Reading an antibody interface with LYR motif-containing protein 2

The starting design is an antibody Fv that sits against a largely helical surface of its target, LYR motif-containing protein 2 from Pyroglyphidae.

Target sequence: MSRRRLQDNTLSLFHFIRRQRTLSLYRQFFRLIQKIDNKQQRMEIRNWIREEFYNMKHITDKELIDMNLTRGNNALKELENFLRQSHAFKD

Starting design: VH: EVQLQQSGAELVKPGASVKLSCTASGFTFTFSSMHWVKQRPEQGLEWIGRIRLATGSTKYDPKFQGKATITADTSSNSAYLQLSSLTSEDTAVYYCSRYSVFSGSDYWGQGTLVTVSA VL: DIQMTQSPSSLSASLGGKVTITCKASQDIDEMLAWYQHKPGKGPRLLIHYAKNLEPGIPSRFSGSGSGRDYSFSISNLEPEDIATYYCLQSNNGWTFGGGTKLEIK

The two are predicted to dock like this:
Amino acid sequence: MSRRRLQDNTLSLFHFIRRQRTLSLYRQFFRLIQKIDNKQQRMEIRNWIREEFYNMKHITDKELIDMNLTRGNNALKELENFLRQSHAFKD
Amino acid sequence: EVQLQQSGAELVKPGASVKLSCTASGFTFTFSSMHWVKQRPEQGLEWIGRIRLATGSTKYDPKFQGKATITADTSSNSAYLQLSSLTSEDTAVYYCSRYSVFSGSDYWGQGTLVTVSA
Amino acid sequence: DIQMTQSPSSLSASLGGKVTITCKASQDIDEMLAWYQHKPGKGPRLLIHYAKNLEPGIPSRFSGSGSGRDYSFSISNLEPEDIATYYCLQSNNGWTFGGGTKLEIK
């Protein structure tokens, strides 16, 4: 049993799990953005998020992927709190 | 309340480099970016680039690629503009601005004068 | 690369009057356009965001309009403190400032 084959299986499982977490995070941002009433503000945040996830898609370093997923989860929580505190209205 | 404090004026020689600082207080780094803007005498405002504070990702106007390097230090709530290979065309006031999608660019530093003189 | 063409480059008007400044983008910017006031010795001041949204604390005599590529900014009931240079800014892809409009009041 070669060391390369075991390493390849570990990387494949790692990337599969991280892909699922990335998709979940993206969907959560998308749902939150839809609650923003101002069209231009909503579009700007959407473009911001799409750019950051596109940049993350091209990252293959495992530690950097995990760090970016942690940063993304923290950003999601902070955006939700900011919208709640700022009284960003959805009428 | 957000306040932006820029470093002091610089007098530098052609060919040198300079690093300007902008320190922020009273704001979060999420969905905020720090922008750098140049104003030459008798000229308008020129966008140099920005750094997104949460991720460190940068974007530059093509005219400043190779001239400008923008960095940030979250531990000091600071962003930096490094200008390399200075010429007389780099003599300008340099502004930093905090941009947030929810508030726009309401917060600007006082400007830093850079004078490039032999 | 989005180009912004701002007109006119300078203006002179009477107190109490009205002025209009225009900006044209090289492509549709989806109303991602801001208007700034800039006075010597100070940082720029945001007046209008998203083409027509007046910022808090800015008097209603300032207004903005437009869509697509064509945008306008107006100041009515001109006051002495309105002496400044005014800039449009597109934020759809990077930032691009217009060339500026220097306003004088005679």
């Amino acid at each position: 049993m070669s060391r390369r084959r075991l390493q390849d299986n570990t990387l494949s499982l790692f990337h599969f799990i991280r892909r699922q977490r990335t998709l979940s995070l993206y969907r959560q941002f998308f749902r939150l953005i839809q609650k923003i009433d101002n069209k231009q503000q909503r579009m700007e945040i959407r473009n911001w998020i799409r750019e950051e996830f596109y940049n993350m898609k091209h990252i293959t370093d495992k530690e950097l992927i995990d760090m970016n997923l942690t940063r993304g989860n923290n950003a999601l929580k902070e955006l939700e709190n900011f919208l709640r505190q700022s009284h960003a209205f959805k009428d | 309340e957000v306040q932006l404090q820029q470093s002091g004026a610089e007098l530098v020689k052609p060919g040198a480099s300079v690093k300007l600082s902008c320190t922020a207080s009273g704001f979060t780094f999420t969905f905020s970016s720090m922008h750098w803007v140049k104003q030459r005498p008798e000229q308008g405002l020129e966008w140099i680039g920005r750094i997104r504070l949460a991720t460190g990702s940068t974007k530059y106007d093509p005219k400043f690629q190779g001239k400008a390097t923008i960095t940030a230090d979250t531990s000091s709530n600071s962003a930096y503009l490094q200008l390399s290979s200075l010429t007389s065309e780099d003599t300008a006031v340099y502004y930093c601005s905090r941009y947030s999608v929810f508030s726009g660019s309401d917060y600007w530093g006082q400007g830093t004068l850079v004078t490039v003189s032999a | 690369d989005i180009q912004m063409t701002q007109s006119p480059s300078s203006l002179s008007a009477s107190l109490g009057g009205k002025v209009t400044i225009t900006c044209k983008a090289s492509q549709d910017i989806d109303e991602m356009l801001a208007w700034y006031q800039h006075k010597p010795g100070k940082g720029p001041r945001l007046l209008i965001h998203y083409a027509k949204n007046l910022e808090p604390g800015i008097p209603s005599r300032f207004s903005g309009s437009g869509s697509g590529r064509d945008y306008s900014f107006s100041i009515s009931n001109l006051e002495p403190e309105d002496i400044a240079t005014y800039y449009c800014l597109q934020s759809n892809n990077g930032w691009t400032f217009g060339g500026g409009t220097k306003l004088e009041i005679k």

Binder residues carry H: for the heavy chain or L: for the light, and unprefixed residues belong to the target. Numbering runs sequentially along each chain rather than following an antibody scheme.

H:Phe31 lies against the target's Phe29, Trp48 and Ile49, and H:Phe102 against Ile45, Leu79 and Phe82. Around these hydrophobic contacts, CDR-H2 meets Glu51 and Glu52, while the light chain reaches Gln40, Gln41 and Glu44. Every structure, gain, loss and tie described here is a computational estimate, with nothing measured. Each step alters the template, meaning the best design so far.

If L:Tyr50→Asn were made, would the binder lose grip on the target? Prediction: yes, its grip would loosen sharply. This CDR-L2 tyrosine rests against Gln40 and Gln41 and hydrogen-bonds to Glu44. Asparagine can also donate hydrogen bonds, but probably lacks the reach and broad face to do both jobs. The variant cannot be placed reliably, and tyrosine stays.

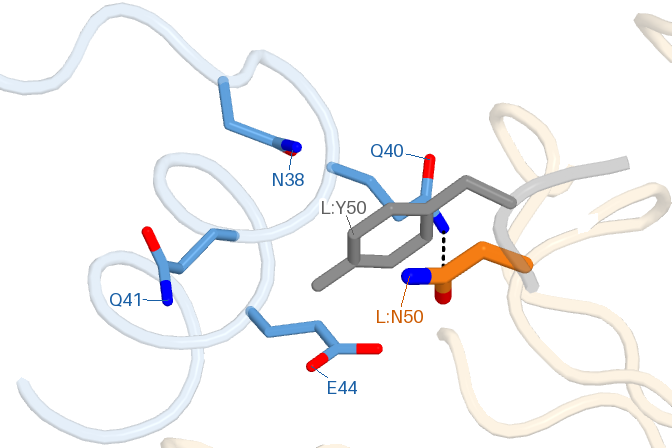
L:Tyr50→Asn near Asn38, Gln40, Gln41 and Glu44, with the old side chain gray, the new one orange and target residues blue. The close-ups each come from a single predicted structure, whose polar contacts are dashed; only those that persist from model to model count as bonds in the text.

What does H:Ser32→Thr do to affinity for the target? Prediction: it raises it. Either side chain only grazes Trp48 from CDR-H1, so the contacts do not explain the gain. Threonine joins the template.

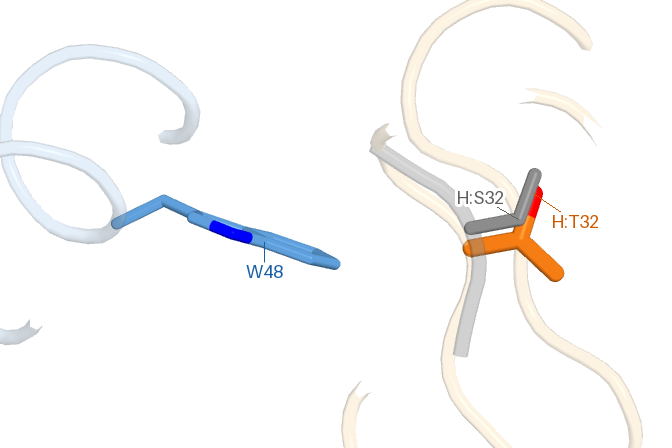
H:Ser32→Thr beside Trp48.

Are H:Ser57→Asp and H:Phe102→Leu together bad news for binding? Prediction: no, neither good nor bad. In CDR-H2, aspartate gives up serine's hydrogen bond to Glu52 and merely brushes Asn55, while H:Thr55 also loses Glu52, perhaps because like charges repel. In CDR-H3, leucine keeps Ile45 and Phe82, loses Leu79 and makes a backbone hydrogen bond to Gln41. Their separate effects are unknown, and neither is kept.

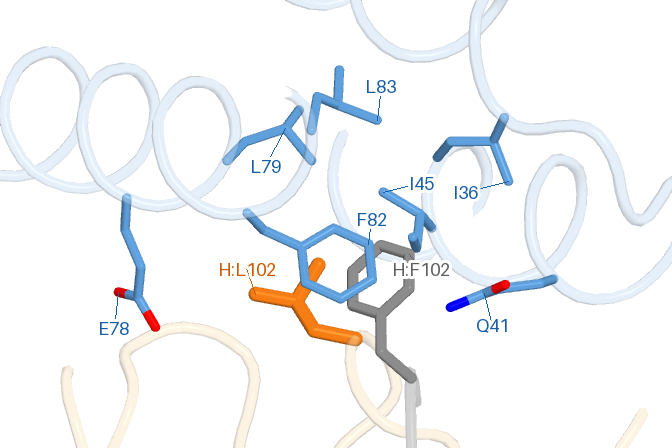
H:Phe102→Leu among Gln41, Ile45, Leu79 and Phe82.

Is the H:Tyr99→Leu variant a stronger or weaker binder than the template? Prediction: much weaker. This CDR-H3 tyrosine lies against Glu44 and hydrogen-bonds to it. Leucine has no hydroxyl to offer the carboxylate and no flat ring, either of which may matter. No dependable binding arrangement emerges, so tyrosine remains.

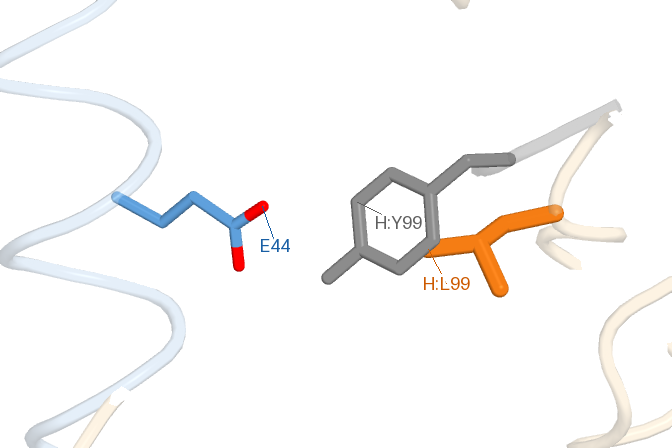
H:Tyr99→Leu beside Glu44, with the variant laid onto the earlier design's pose.

Would H:Ala54→Trp loosen the binder's hold? Prediction: no, it would tighten it. Alanine, in CDR-H2, scarcely reaches Arg71. Tryptophan spreads across Phe29, Glu52, Phe53, Met56, Arg71, Gly72 and Ala75, hydrogen-bonds to the backbone of Asn68, and bonds to Arg71 through its own backbone. Filling this roomy, partly hydrophobic pocket seems to outweigh the loss of H:Arg52's salt bridge to Glu52 and of light-chain contacts with Met43. Tryptophan is carried forward.

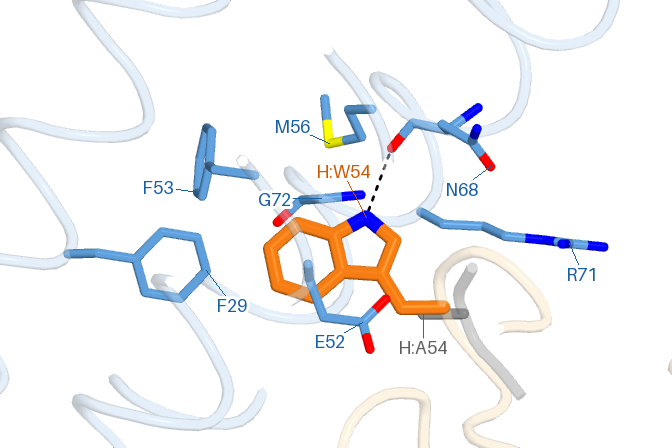
H:Ala54→Trp among Phe29, Phe53, Met56, Asn68 and Arg71, with the old binder laid onto the new pose.

How does H:Arg50→His affect affinity? Prediction: it leaves it about unchanged. Arginine forms a salt bridge from CDR-H2 to Glu51, whereas the shorter, mostly neutral histidine makes no lasting target contact. L:Tyr50 also slips off Asn38. The bridge appears dispensable, possibly because H:Arg52 pairs with Glu51 too. The template keeps arginine.

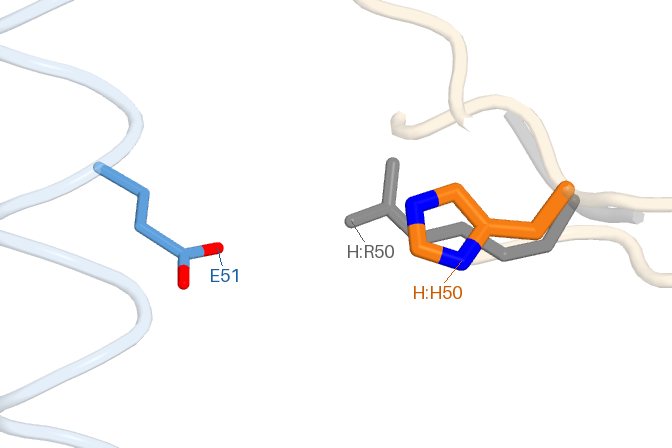
H:Arg50→His near Glu51.

Is H:Phe102→Gln bad news for binding? Prediction: yes, very bad news. In the template, phenylalanine nestles against Ile45, Glu78, Leu79 and Phe82, with a backbone hydrogen bond to Gln41. The glutamine variant finds no convincing pose and is dropped. Since leucine was tolerated in a pair, the likely trouble is putting a polar amide on a greasy patch.

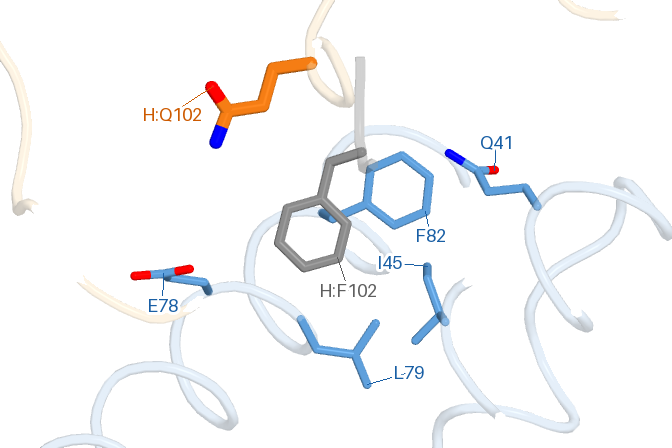
H:Phe102→Gln near Ile45, Leu79 and Phe82, with the variant laid onto the earlier design's pose.

Does H:Trp54→Ile make a stronger or weaker binder? Prediction: weaker. Isoleucine abandons tryptophan's pocket contacts and hydrogen bonds, only skimming Arg71, as alanine did. H:Thr30 loses Arg71 and H:Phe31 loses Phe29 and Ala75, although H:Arg52 regains its bridge to Glu52. Hydrophobicity without the large ring seems insufficient, so tryptophan stays.

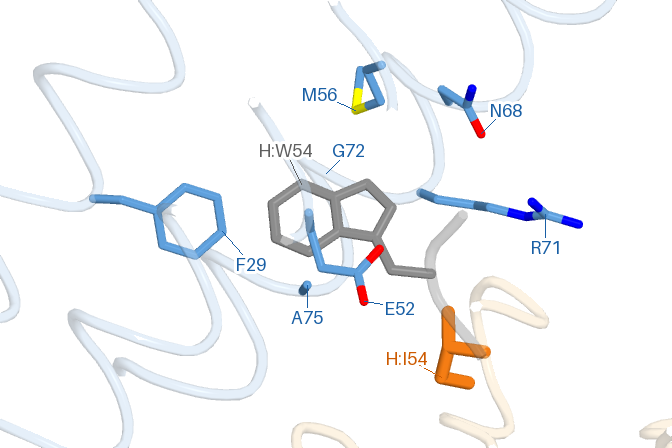
H:Trp54→Ile among Phe29, Met56, Asn68, Arg71 and Ala75.

With H:Thr32→Met, would the binder lose grip? Prediction: no, its grip would stay about the same. Methionine is longer and more hydrophobic, yet makes the same glancing contact with Trp48, suggesting that extra length finds nothing to fill. Threonine is retained.

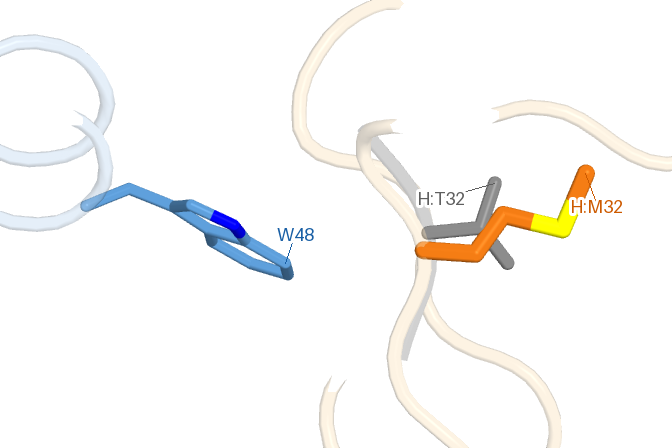
H:Thr32→Met beside Trp48.

What do H:Thr32→Ser and H:Phe102→Leu together do to affinity? Prediction: they leave it much as it is. Serine, like threonine, hardly meets Trp48. Leucine holds Glu78 and Phe82 but loses Ile45, Leu79 and the Gln41 bond, while H:Thr30 leaves Arg71 and H:Tyr99 leaves Trp48. The contacts do not explain why these losses, and undoing an earlier gain, cost so little. The template stands.

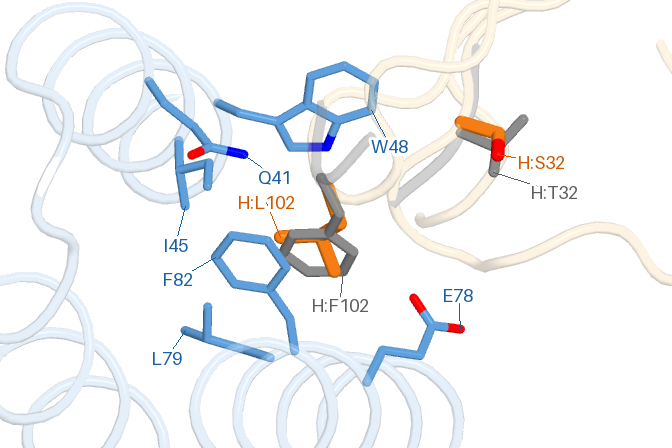
H:Thr32→Ser and H:Phe102→Leu with Ile45, Trp48, Glu78, Leu79 and Phe82.

Would pairing H:Phe29→Tyr with H:Phe102→Leu be bad news for binding? Prediction: no, it makes little difference. In CDR-H1, tyrosine lets go of phenylalanine's contact with Glu78. Leucine loses Ile45 but keeps Glu78, Leu79, Phe82 and the Gln41 bond, again suggesting that a smaller hydrophobic group can serve here. Neither substitution is adopted.

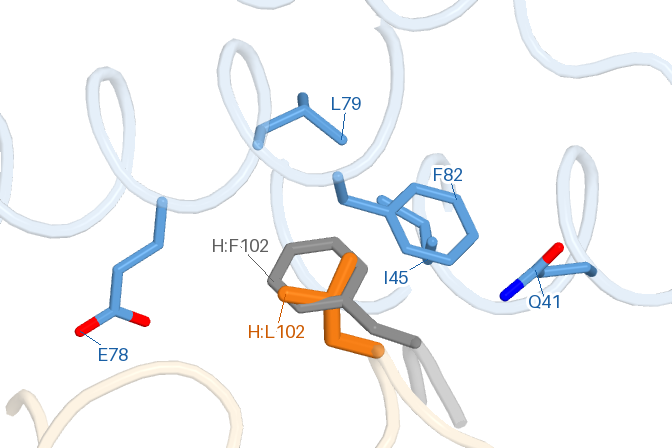
H:Phe102→Leu among Gln41, Ile45, Glu78, Leu79 and Phe82.

Is a variant with H:Phe29→Tyr and H:Val101→Pro stronger or weaker than the template? Prediction: stronger. This time tyrosine preserves the Glu78 contact. In CDR-H3, proline keeps valine's contacts with Ile45 and Trp48 and its backbone hydrogen bond to Gln41, but loses Glu44. No new contact explains the gain. Proline might stiffen the loop in a useful shape, but it is not tested alone, so the credit belongs to the pair. Both enter the template.

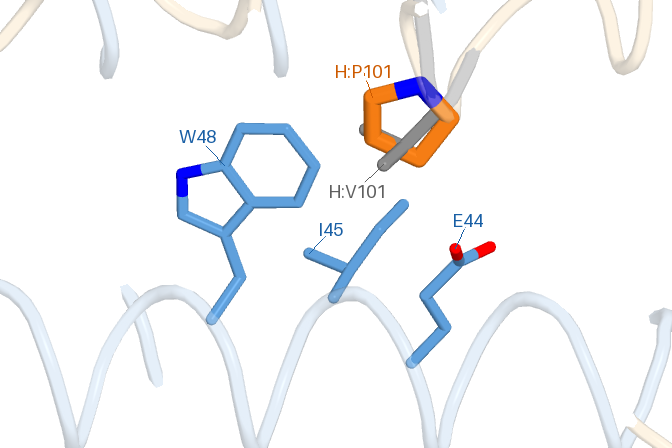
H:Val101→Pro beside Glu44, Ile45 and Trp48.

If L:Asp30→Asn were made, would the hold loosen? Prediction: no, it would stay about level. Aspartate, in CDR-L1, just brushes Gln40, while neutral asparagine leans on Met43. Charge at this position seems to matter little, and aspartate stays.

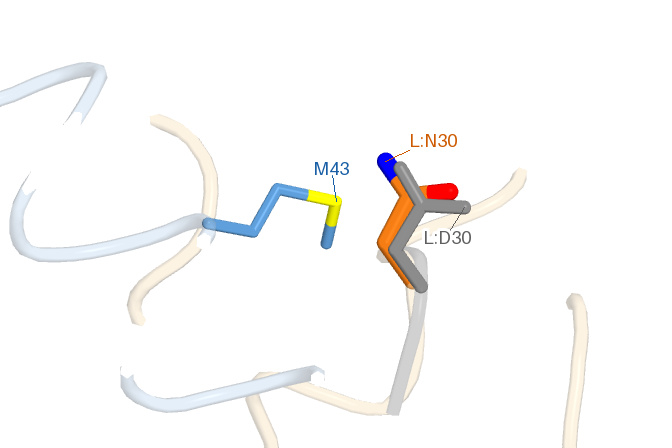
L:Asp30→Asn near Met43.

What happens to affinity with both L:Asp30→Asn and L:Met32→Phe? Prediction: it hardly moves. Asparagine here only grazes Gln40, like aspartate. Methionine, also in CDR-L1, touches Glu44, and the broader phenylalanine adds Gln40 and Met43, but L:Glu31 loses its hydrogen bond to Gln40. The pair is set aside.

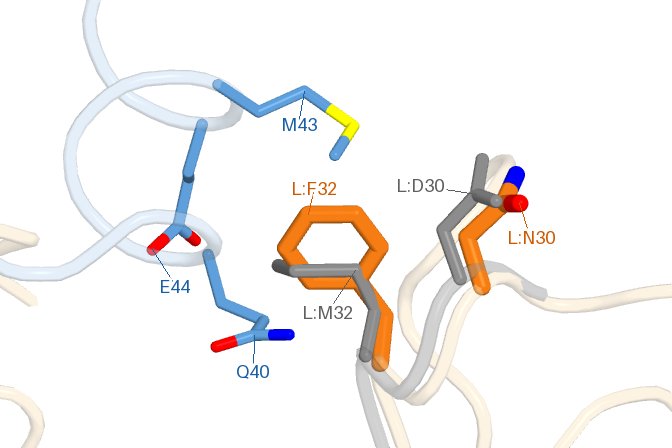
L:Asp30→Asn and L:Met32→Phe with Gln40, Met43 and Glu44.

Is L:Met32→Phe alone bad news for binding? Prediction: no, neither good nor bad. The ring again extends methionine's Glu44 contact to Gln40 and Met43, and L:Asp30 now meets Met43. The bond from L:Glu31 to Gln40 disappears again, so added packing may simply offset a lost polar contact. Methionine remains.

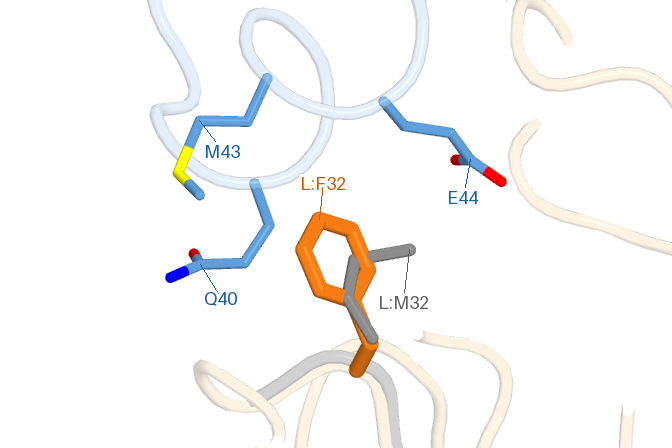
L:Met32→Phe against Gln40, Met43 and Glu44.

Do H:Phe27→Tyr and H:Arg52→Thr give a stronger or weaker binder? Prediction: neither, it is about on par with the template. In CDR-H1, tyrosine turns a faint contact with Glu78 into a hydrogen bond. In CDR-H2, threonine still lies against Trp48 and Glu52, but trades arginine's Glu51 salt bridge for a hydrogen bond to Glu52. The changes may cancel, or each may be minor. Neither is kept.

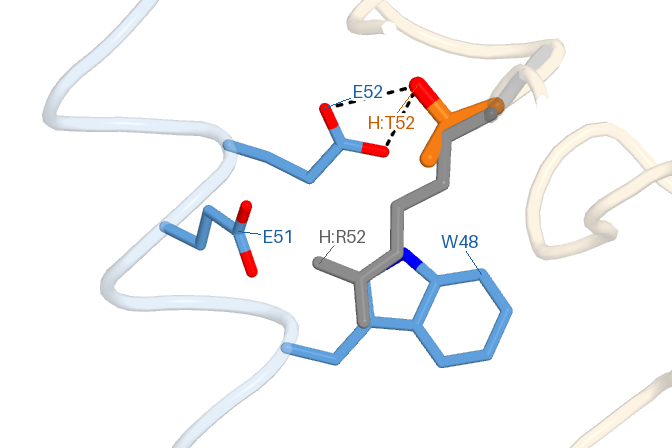
H:Arg52→Thr beside Trp48, Glu51 and Glu52.

The best design overall carries H:Phe29→Tyr, H:Ser32→Thr, H:Ala54→Trp and H:Val101→Pro. It is predicted to bind far better than the starting design, with a confidently modelled interface.

Final design: VH: EVQLQQSGAELVKPGASVKLSCTASGFTYTFTSMHWVKQRPEQGLEWIGRIRLWTGSTKYDPKFQGKATITADTSSNSAYLQLSSLTSEDTAVYYCSRYSPFSGSDYWGQGTLVTVSA VL: DIQMTQSPSSLSASLGGKVTITCKASQDIDEMLAWYQHKPGKGPRLLIHYAKNLEPGIPSRFSGSGSGRDYSFSISNLEPEDIATYYCLQSNNGWTFGGGTKLEIK

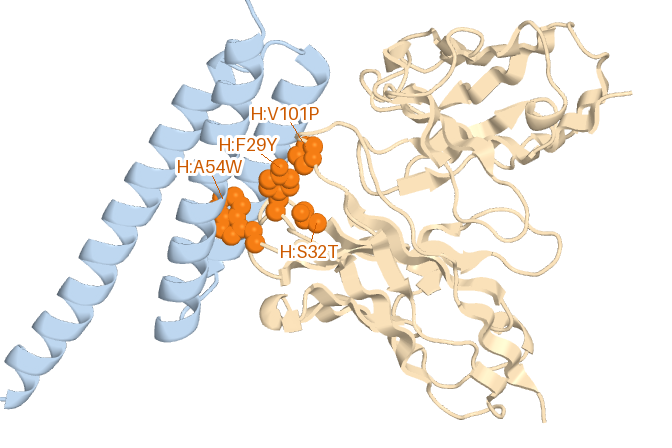
The whole final complex, with the target pale blue, the binder pale orange and side chains that differ from the start shown as orange spheres.

Against this target, the predictions favor tryptophan at H:54, filling the pocket around Phe29, Phe53 and Met56 and bonding to the Asn68 backbone. They favor a hydrophobic side chain at H:102 for the Ile45, Leu79 and Phe82 patch, and tyrosines at H:99 and L:50, where ring and hydroxyl suit the surface around Glu44. Threonine is preferred to serine at H:32 as a lone change, and H:Tyr29 with H:Pro101 helps as a pair. H:Phe31 stays against Trp48 and Ile49, though its importance is untested.

The predictions argue against shrinking H:Trp54 to alanine or isoleucine, putting a polar amide at H:102, or replacing the tyrosines facing Glu44 with shorter, nonaromatic residues. The individual salt bridges to Glu51 look negotiable, and the extra contacts tried in CDR-L1 bring no computed gain.